# Side-chain changes in a minibinder against a Streptomyces DUF6083 domain-containing protein

The site on this Streptomyces DUF6083 domain-containing protein poses a mixed chemical problem: it presents aromatic rings, which are largely hydrophobic, alongside arginines, which are charged and well hydrated. An 89-residue helical minibinder has to meet both with one surface. All structures and outcomes here are computational predictions, with no experimental measurement behind them.

Target sequence: MTATLVRAEHGQPLPERAEAVPSPGAGKPMTCRYCLAPGRWHTTVGGAWIPMEPDPFPAYRVPARHRWRIAPDGTALPLGRAVPADTCRVSHFSVCPARPAPLESPELLARWRSHGGRG

Starting binder: NAFRKAMRKIYSKLKKTLEILKPYMSIKELKEVKKILFDLKNILLKLLKNNKFSPEMESDIKFLSAFSQFMHDDYQEEIKKKEKAEKAQ

Co-folded model of the target and the binder:
């Protein structure tokens, strides 16, 4: 259960004293076998594995098709169009230097370059 | 070690081919490739479920399965783009 700013409009707020609140599902640590960047394994609702960048991104700077959110149990979900989110998570494959440079997004391009992408 | 080299080669060639060919494909062809990527992802997940692999092989199979799902989603976006473009004409 998350009571984030994204869900505060109709949702349940997370208690401010988080010491008693379970941590959100953080996913299993992983290292990309191709570019060696660190990340986190999560699963989607359909049971597919998805490697996530470890840090959130400012959502408005990420193209909508690349925006994910992580449910409290660690499930990765596409970020809904109706949810006003400040941050999102991004698949490592969106910024892996083994893939073409993500020229459409300066934010993704910066991360791609930080992983060793040239271009 | 031979398995890892083969998986990296498959990943690299599949990635390059899928990226290069995508803009040339019809909506029908994109849907066919999307289906193949979905099926590959599930076959690899079934292999992981039904077999014991070394940690290295397990990791490589998991990565390929995850990549297949990512490219399936990428092809779905290309289908949406082409469908929108046809409506705008």
């Amino acid at each position: 259960m998350t009571a984030t700013l994204v869900r505060a409009e109709h949702g349940q707020p997370l208690p401010e004293r988080a010491e008693a609140v379970p941590s959100p599902g953080a996913g299993k640590p992983m290292t990309c076998r191709y570019c060696l960047a660190p990340g986190r394994w999560h699963t989607t609702v359909g049971g597919a594995w998805i490697p996530m960048e470890p840090d959130p991104f400012p959502a408005y700077r990420v193209p909508a098709r690349h925006r994910w959110r992580i449910a409290p149990d660690g499930t990765a979900l596409p970020l809904g169009r109706a949810v006003p989110a400040d941050t999102c998570r991004v698949s490592h494959f969106s910024v892996c230097p083994a893939r073409p440079a993500p020229l459409e997004s300066p934010e993704l391009l910066a991360r791609w370059r930080s992983h060793g992408g040239r271009g | 070690n031979a398995f890892r080299k083969a998986m990296r080669k498959i990943y690299s060639k599949l990635k390059k081919t899928l990226e290069i060919l995508k803009p040339y494909m019809s909506i029908k062809e994109l849907k066919e490739v999307k289906k193949i990527l979905f099926d590959l992802k599930n076959i690899l997940l079934k292999l992981l479920k039904n077999n014991k692999f070394s940690p290295e092989m397990e990791s490589d199979i998991k990565f390929l399965s995850a990549f297949s799902q990512f490219m399936h989603d990428d092809y779905q976006e290309e289908i949406k783009k082409k469908e929108k473009a046809e409506k705008a004409q």

In the starting model, binder helix 3 lies across target Trp41, Trp49 and Phe93, while helix 1 reaches target Tyr34 and the loop from Ala98 to Pro100. Each mutant is built from, and compared with, the current lead, which is initially the starting binder. All changes are in the binder.

## Mutant 1: F63N

Adding F63N to the binder should leave binding about the same. Phe63, in helix 3, touches target Met30, Cys32, Arg33, Tyr34, Trp41 and Phe93, whereas the smaller, polar asparagine reaches only Trp41. The contacts do not explain why so much packing can be lost at so little cost. The change is not kept.

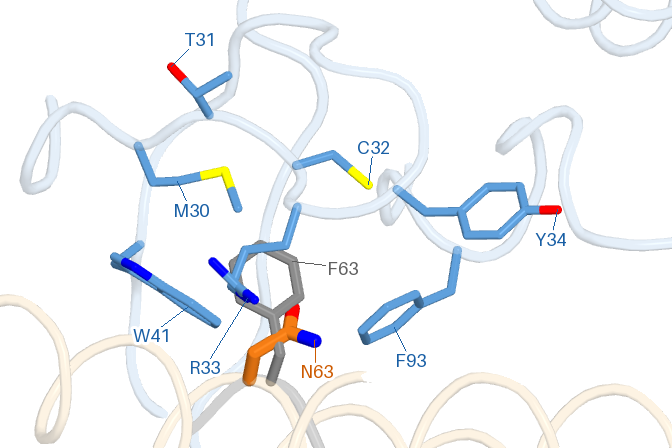
F63N, with the old side chain in gray, the new one in orange and target residues, including Tyr34, Trp41 and Phe93, in blue. In every panel, a dashed line is a polar contact in that particular model; only those that persist from model to model count as bonds in the text.

## Mutant 2: K62Y

Within the binder, the K62Y change greatly decreases predicted affinity. Lys62, in helix 3, rests against target Trp41 and Trp49, but with tyrosine the binder cannot be placed reliably. A flexible lysine can lay its hydrocarbon stem along indole rings, where a rigid, broader side chain may not fit. Lys62 stays.

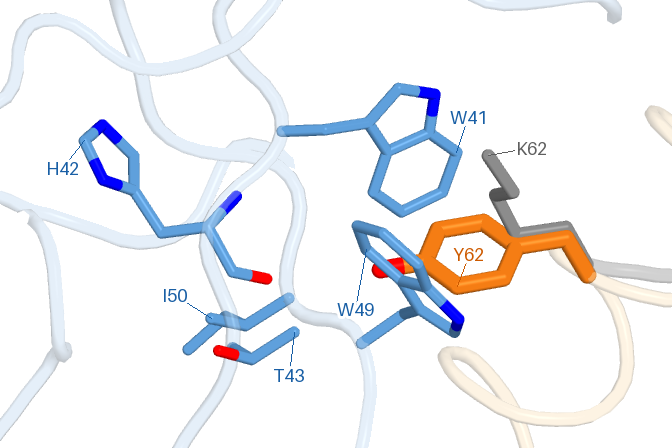
K62Y laid onto the earlier design's pose, beside target Trp41 and Trp49.

## Mutant 3: L64N

Our model suggests that L64N enhances recognition of the target. Leu64, in helix 3, has no consistent target contact, and asparagine only grazes target Tyr34. A polar amide may suit this interface edge better than a hydrophobic branch, although so faint a contact explains little. This mutant becomes the current lead.

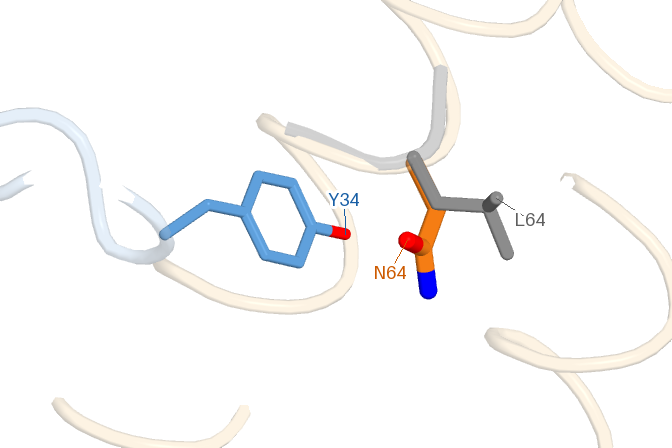
L64N beside target Tyr34.

## Mutant 4: E77Q

Once E77Q is introduced, the modelled interaction persists essentially unaltered. Glutamate and glutamine both lean on target Arg65 from helix 3, and neither forms a salt bridge with it. The negative charge therefore seems to contribute little here. The change is not kept.

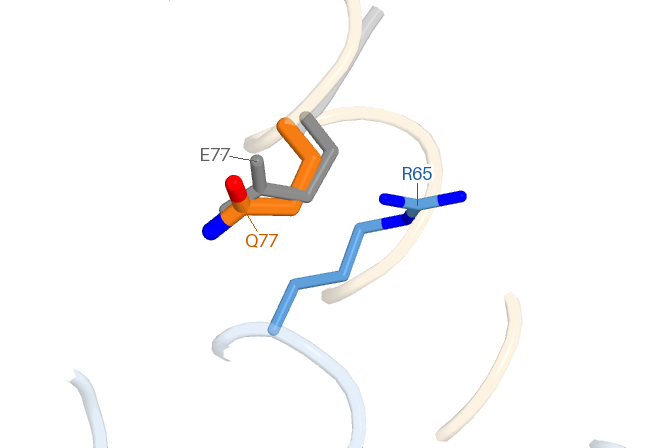
E77Q beside target Arg65.

## Mutant 5: A66I

If A66I is made, predicted binding goes down sharply. The methyl group of Ala66, in helix 3, nestles among target Trp41, Trp49 and Phe93, while the isoleucine mutant has no dependable bound arrangement. The rings probably leave too little room for a branched side chain, however hydrophobic. Ala66 stays.

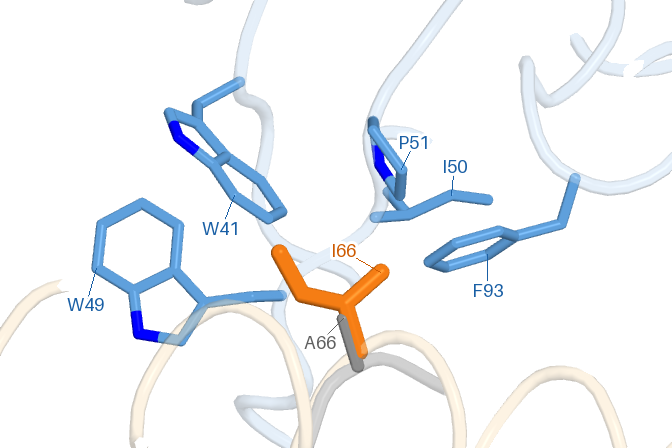
A66I laid onto the earlier design's pose, with target Trp41, Trp49 and Phe93.

## Mutant 6: E77Y

The E77Y mutant's computed grip on the target is tighter than before. Like glutamate, tyrosine lies against target Arg65, but its ring could offer the guanidinium group a broader surface and a cation–π interaction. The improvement comes even though binder Lys22 now approaches the similarly charged target Arg99. The current lead becomes L64N/E77Y.

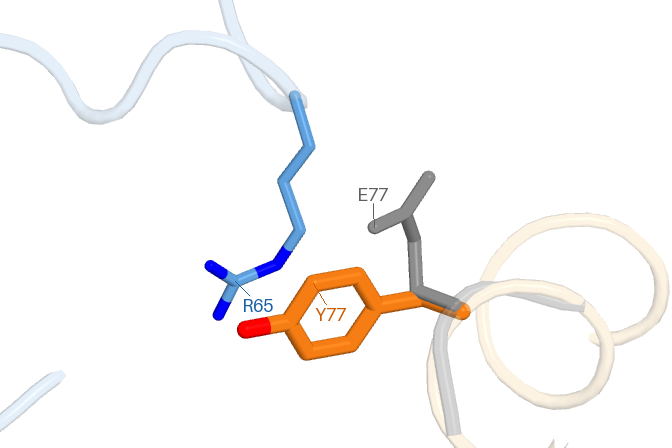
E77Y beside target Arg65.

## Mutant 7: D74E

Adding D74E should make binding no different. Asp74, in helix 3, forms a salt bridge with target Arg99, and the longer glutamate pairs with target Arg65 instead. Trading one ion pair for another plausibly leaves the balance even. The current lead is unchanged.

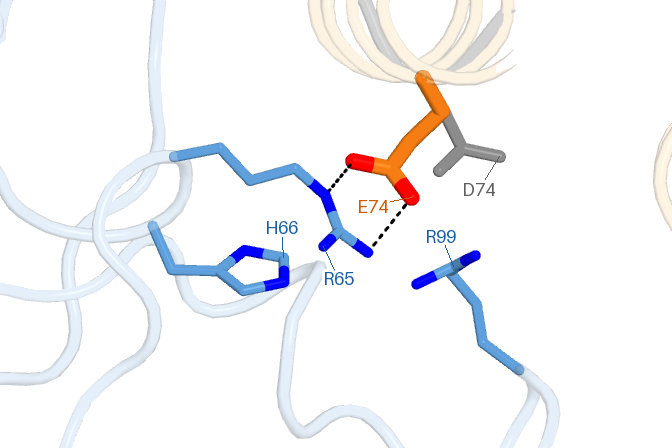
D74E with target Arg65, His66 and Arg99.

## Mutant 8: K15L/D60K

Together, K15L/D60K decrease the binder's predicted affinity. Lys15, in helix 1, contacts target Tyr34 and hydrogen-bonds to the Ala98 backbone, whereas leucine only brushes both. In helix 3, Asp60's salt bridge with target Arg33 gives way to two neighboring positive charges.

Binder Tyr11 gains packing and a hydrogen bond with Tyr34, and binder Glu56 pairs with Arg33, apparently without making up the loss. Charge reversal is a plausible cause, but neither change is tested alone. Both are dropped.

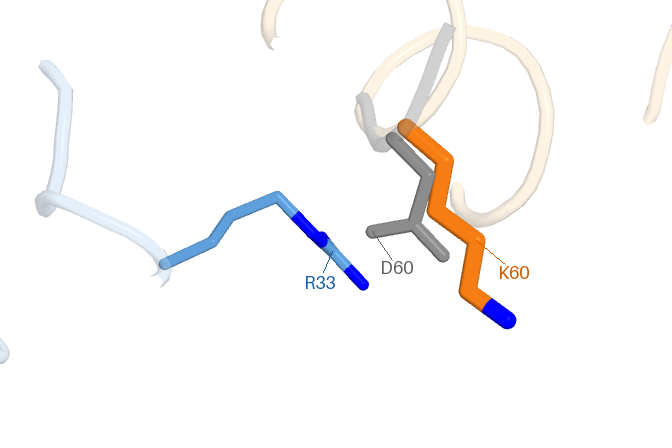
D60K beside target Arg33.

## Mutant 9: Y11F

Our model suggests that Y11F has little effect on recognition. Although Tyr11, in helix 1, touches target Tyr34 in the starting binder, it has no lasting contact in the current lead, and neither does phenylalanine. The hydroxyl thus appears dispensable. The change is not kept.

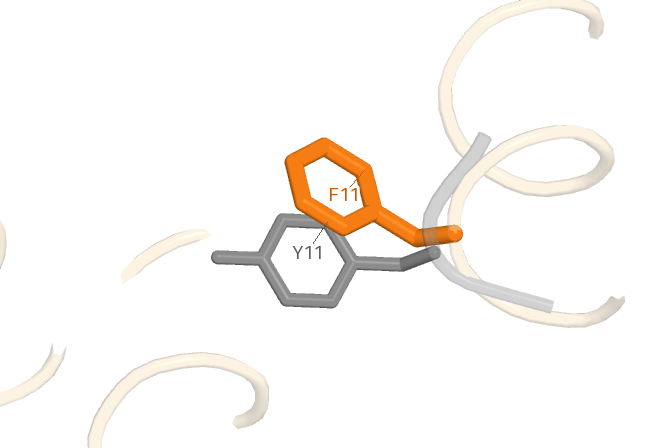
Y11F, with no target residue near enough to be drawn.

## Mutant 10: F70R

Once F70R is introduced, the predicted interaction weakens severely. Phe70, in helix 3, sits against target Ser91, Phe93, Ser94 and Arg99, and with arginine the model finds no convincing complex. Replacing the ring probably sacrifices aromatic packing while bringing a positive charge close to Arg99. Phe70 stays.

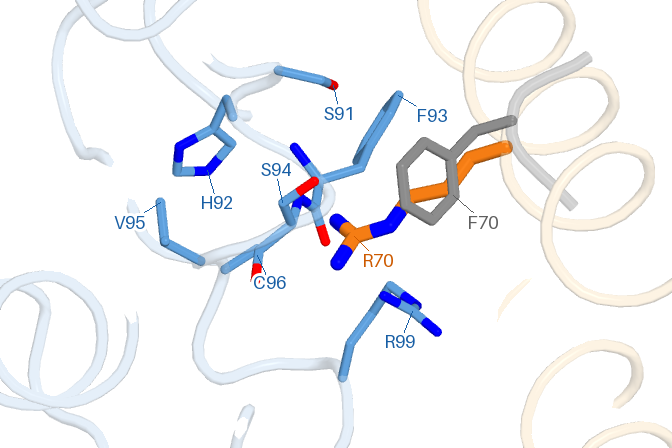
F70R laid onto the earlier design's pose, with target Ser91, Phe93, Ser94 and Arg99.

## Mutant 11: E19Q

If E19Q is made, computed binding falls steeply. Glu19, in helix 1, forms a salt bridge with target Arg99 and rests on Pro100. Glutamine retains only a hydrogen bond to Arg99, and the binder shifts, with its Arg8 no longer near target Arg33. Because the two side chains are similar in size, the lost charge is the likely cause. Glu19 stays.

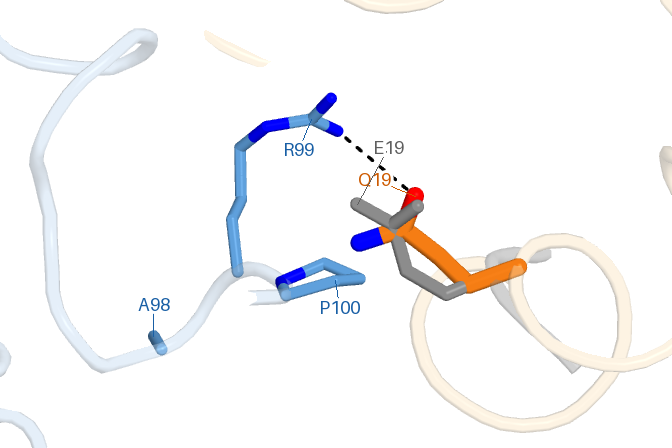
E19Q with target Ala98, Arg99 and Pro100.

## Mutant 12: N64T

The N64T mutant's modelled grip is neither tighter nor looser than before. Threonine gives up asparagine's faint contact with target Tyr34. This suggests that the earlier benefit owes more to replacing leucine with a small polar residue than to that particular contact. Asn64 stays.

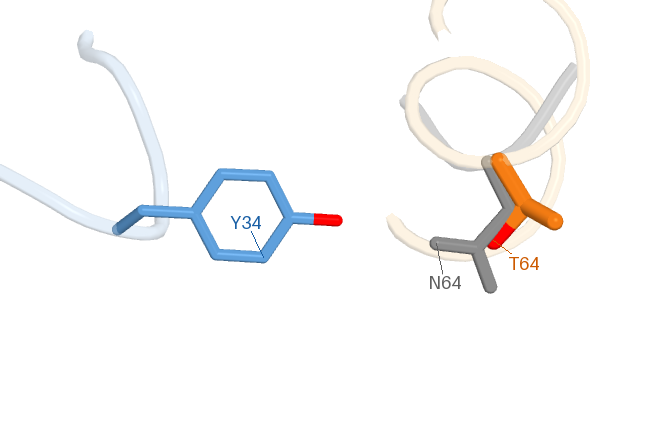
N64T beside target Tyr34.

## Mutant 13: R4W/A66V

Adding R4W/A66V should make binding much weaker. Position 4, in helix 1, has no stable target contact with either side chain. Val66 still meets target Trp41, Trp49 and Phe93, but binder Gln69 loses target Ala48, while binder Asn64 gains a hydrogen bond to target Tyr34 and binder Phe67 settles against that ring. Extra bulk at position 66 may disturb the seating of helix 3, consistent with A66I, although R4W could also contribute. Both are dropped.

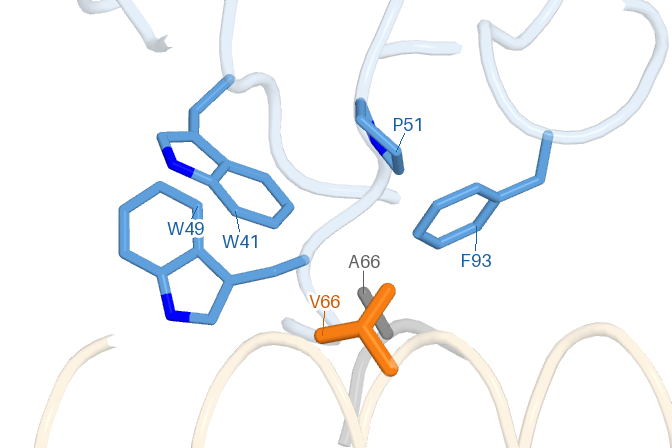
A66V with target Trp41, Trp49, Pro51 and Phe93.

## Mutant 14: L45F/F63K

The L45F/F63K changes greatly decrease predicted affinity. In the current lead, Leu45 of helix 2 skims target Gly47, Ala48 and Trp49, and Phe63 covers the patch around target Arg33 and Tyr34. The mutant has no trustworthy placement. Since F63N is tolerated, loss of the ring alone is an unlikely explanation. A positive charge near Arg33, crowding at position 45, or both may be responsible. Neither change is kept.

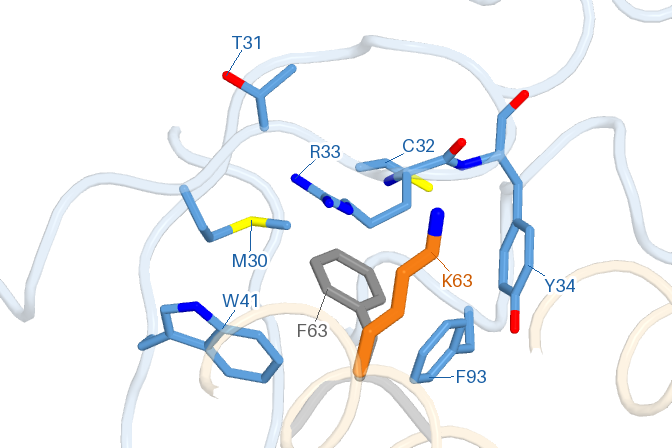
F63K laid onto the earlier design's pose, with target Met30, Arg33, Tyr34, Trp41 and Phe93.

## Mutant 15: K15Y

Our model suggests that K15Y leaves recognition much as it is. Tyrosine loses lysine's hydrogen bond to target Ala98 and touches target Tyr34 only lightly. New contacts may compensate: binder Ser12 and Phe67 meet Tyr34, and binder Ser59 hydrogen-bonds to target Arg33. The change is not kept.

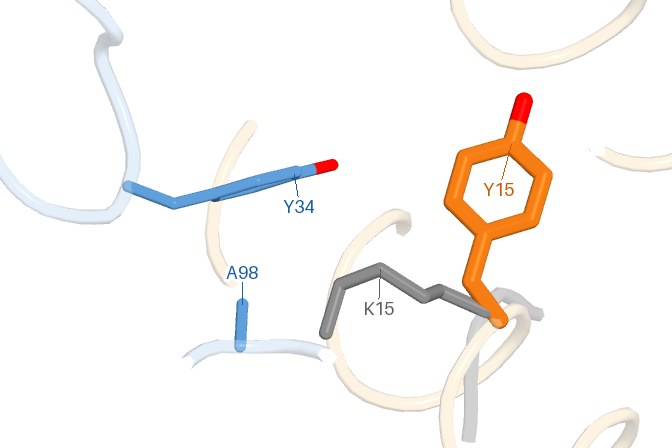
K15Y with target Tyr34 and Ala98.

## Mutant 16: K62M

Once K62M is introduced, the computed interaction holds roughly steady. Methionine lies against target Trp41 and Trp49 as lysine does, and binder Asn64 gains a hydrogen bond to target Tyr34. Taken with K62Y, this suggests that a slender, flexible chain matters more here than a charge. Lys62 stays.

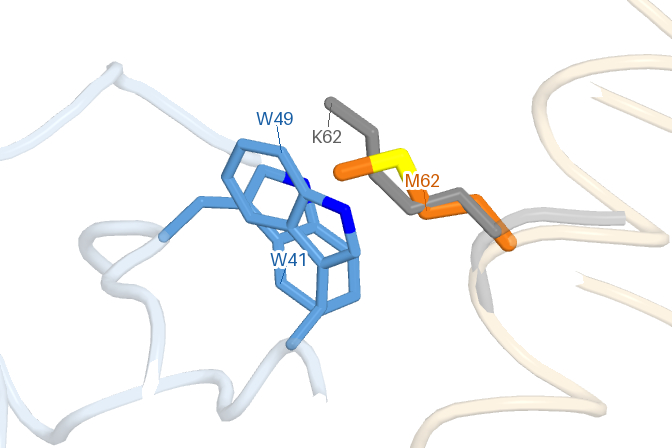
K62M with target Trp41 and Trp49.

## Mutant 17: K15F/D74E

If K15F/D74E is made, predicted binding goes up. Phe15 gives up the hydrogen bond to target Ala98 and only grazes Tyr34, while Glu74 bridges both target Arg65 and Arg99, where aspartate reaches only Arg99. The double salt bridge is an attractive explanation, but D74E alone is neutral and K15F is not tested alone, so the benefit may depend on the pair. Both join the current lead.

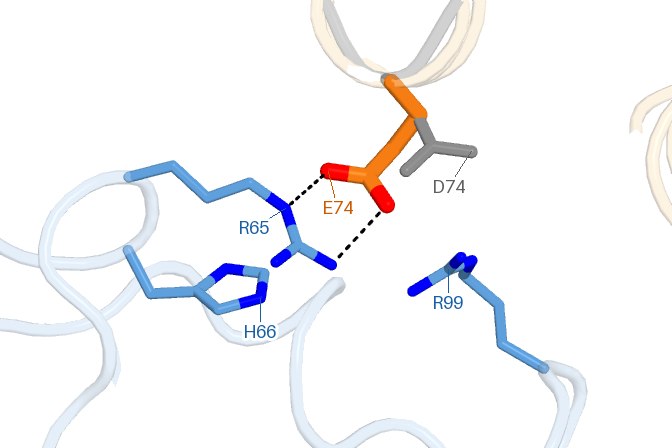
D74E in the double mutant, with target Arg65, His66 and Arg99.

## Mutant 18: K16W/F67V

The K16W/F67V mutant's expected grip is looser than before. In the current lead, Lys16 of helix 1 hydrogen-bonds to the backbone of target Ala98, which tryptophan merely brushes. In helix 3, Val67 retains phenylalanine's contacts with target Tyr34 and Phe93 but falls short of Arg99. Either loss could matter, despite a new contact between binder Ser12 and Tyr34. Both changes are dropped.

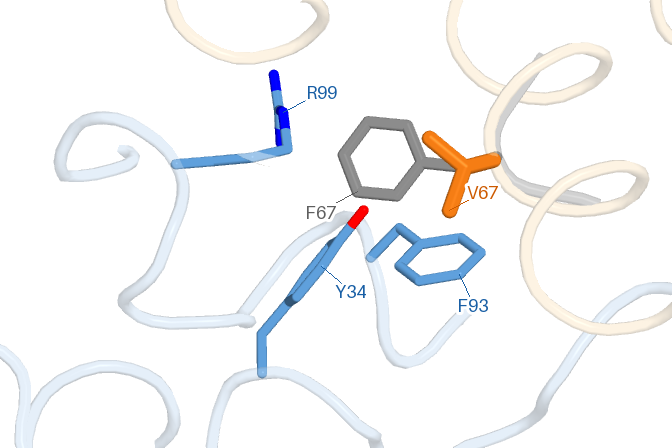
F67V with target Tyr34, Phe93 and Arg99.

## Mutant 19: E19W/E74N

Adding E19W/E74N should make binding weaker. Trp19 lies against target Arg99 and Pro100 but cannot form glutamate's salt bridge, and Asn74 loses the bridges to target Arg65 and Arg99. Binder Phe67 also leaves Arg99, while helix 1 gains packing against target Tyr34 and Pro100. The lost ion pairs probably outweigh that packing, though the two changes cannot be separated. Neither is kept.

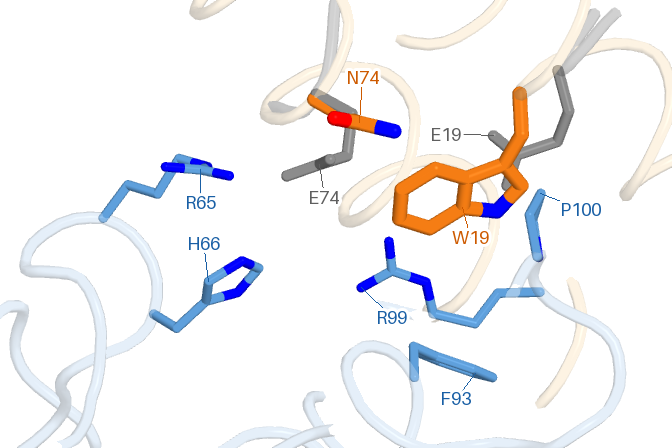
E19W/E74N with target Arg65, Arg99 and Pro100.

## The best design and what the target favors

The best design is mutant 17, which carries K15F/L64N/D74E/E77Y. It is predicted to be far better than the starting binder, and its interface is modelled with confidence.

Final binder: NAFRKAMRKIYSKLFKTLEILKPYMSIKELKEVKKILFDLKNILLKLLKNNKFSPEMESDIKFNSAFSQFMHDEYQYEIKKKEKAEKAQ

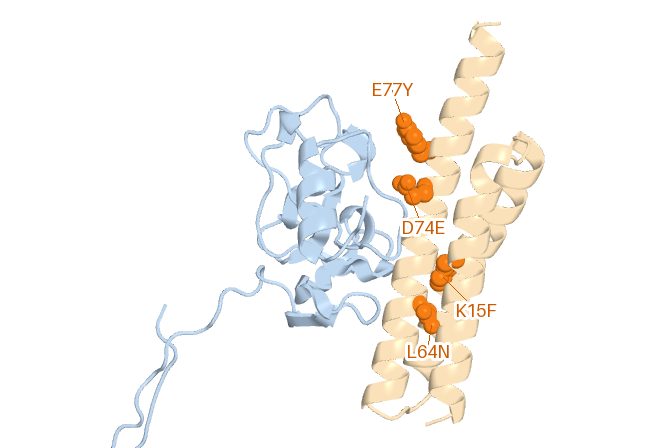
The final complex, with the target in pale blue, the binder in pale orange and side chains that differ from the start as orange spheres.

The predictions favor a close fit of binder helix 3 against target Trp41, Trp49 and Phe93, with a small alanine at position 66, phenylalanine at 70 and a flexible lysine or methionine at 62. Binder Phe63 makes broad contact but can give way to asparagine. Keeping binder Lys16 and Phe67 is supported only by a double mutant.

Around this core, the predictions favor acidic side chains facing the target's arginines. The clearest case is binder Glu19 with target Arg99. Paired changes also support Asp60 opposite target Arg33, and Glu74, accompanied by Phe15, between target Arg65 and Arg99. At the edges, the binder fares better with tyrosine at 77 and a small polar residue at 64.

The models argue against added bulk at binder position 66, tyrosine at 62, arginine at 70 and loss of the charge at 19. With less certainty, they also disfavor lysine at 60 or 63, near target Arg33.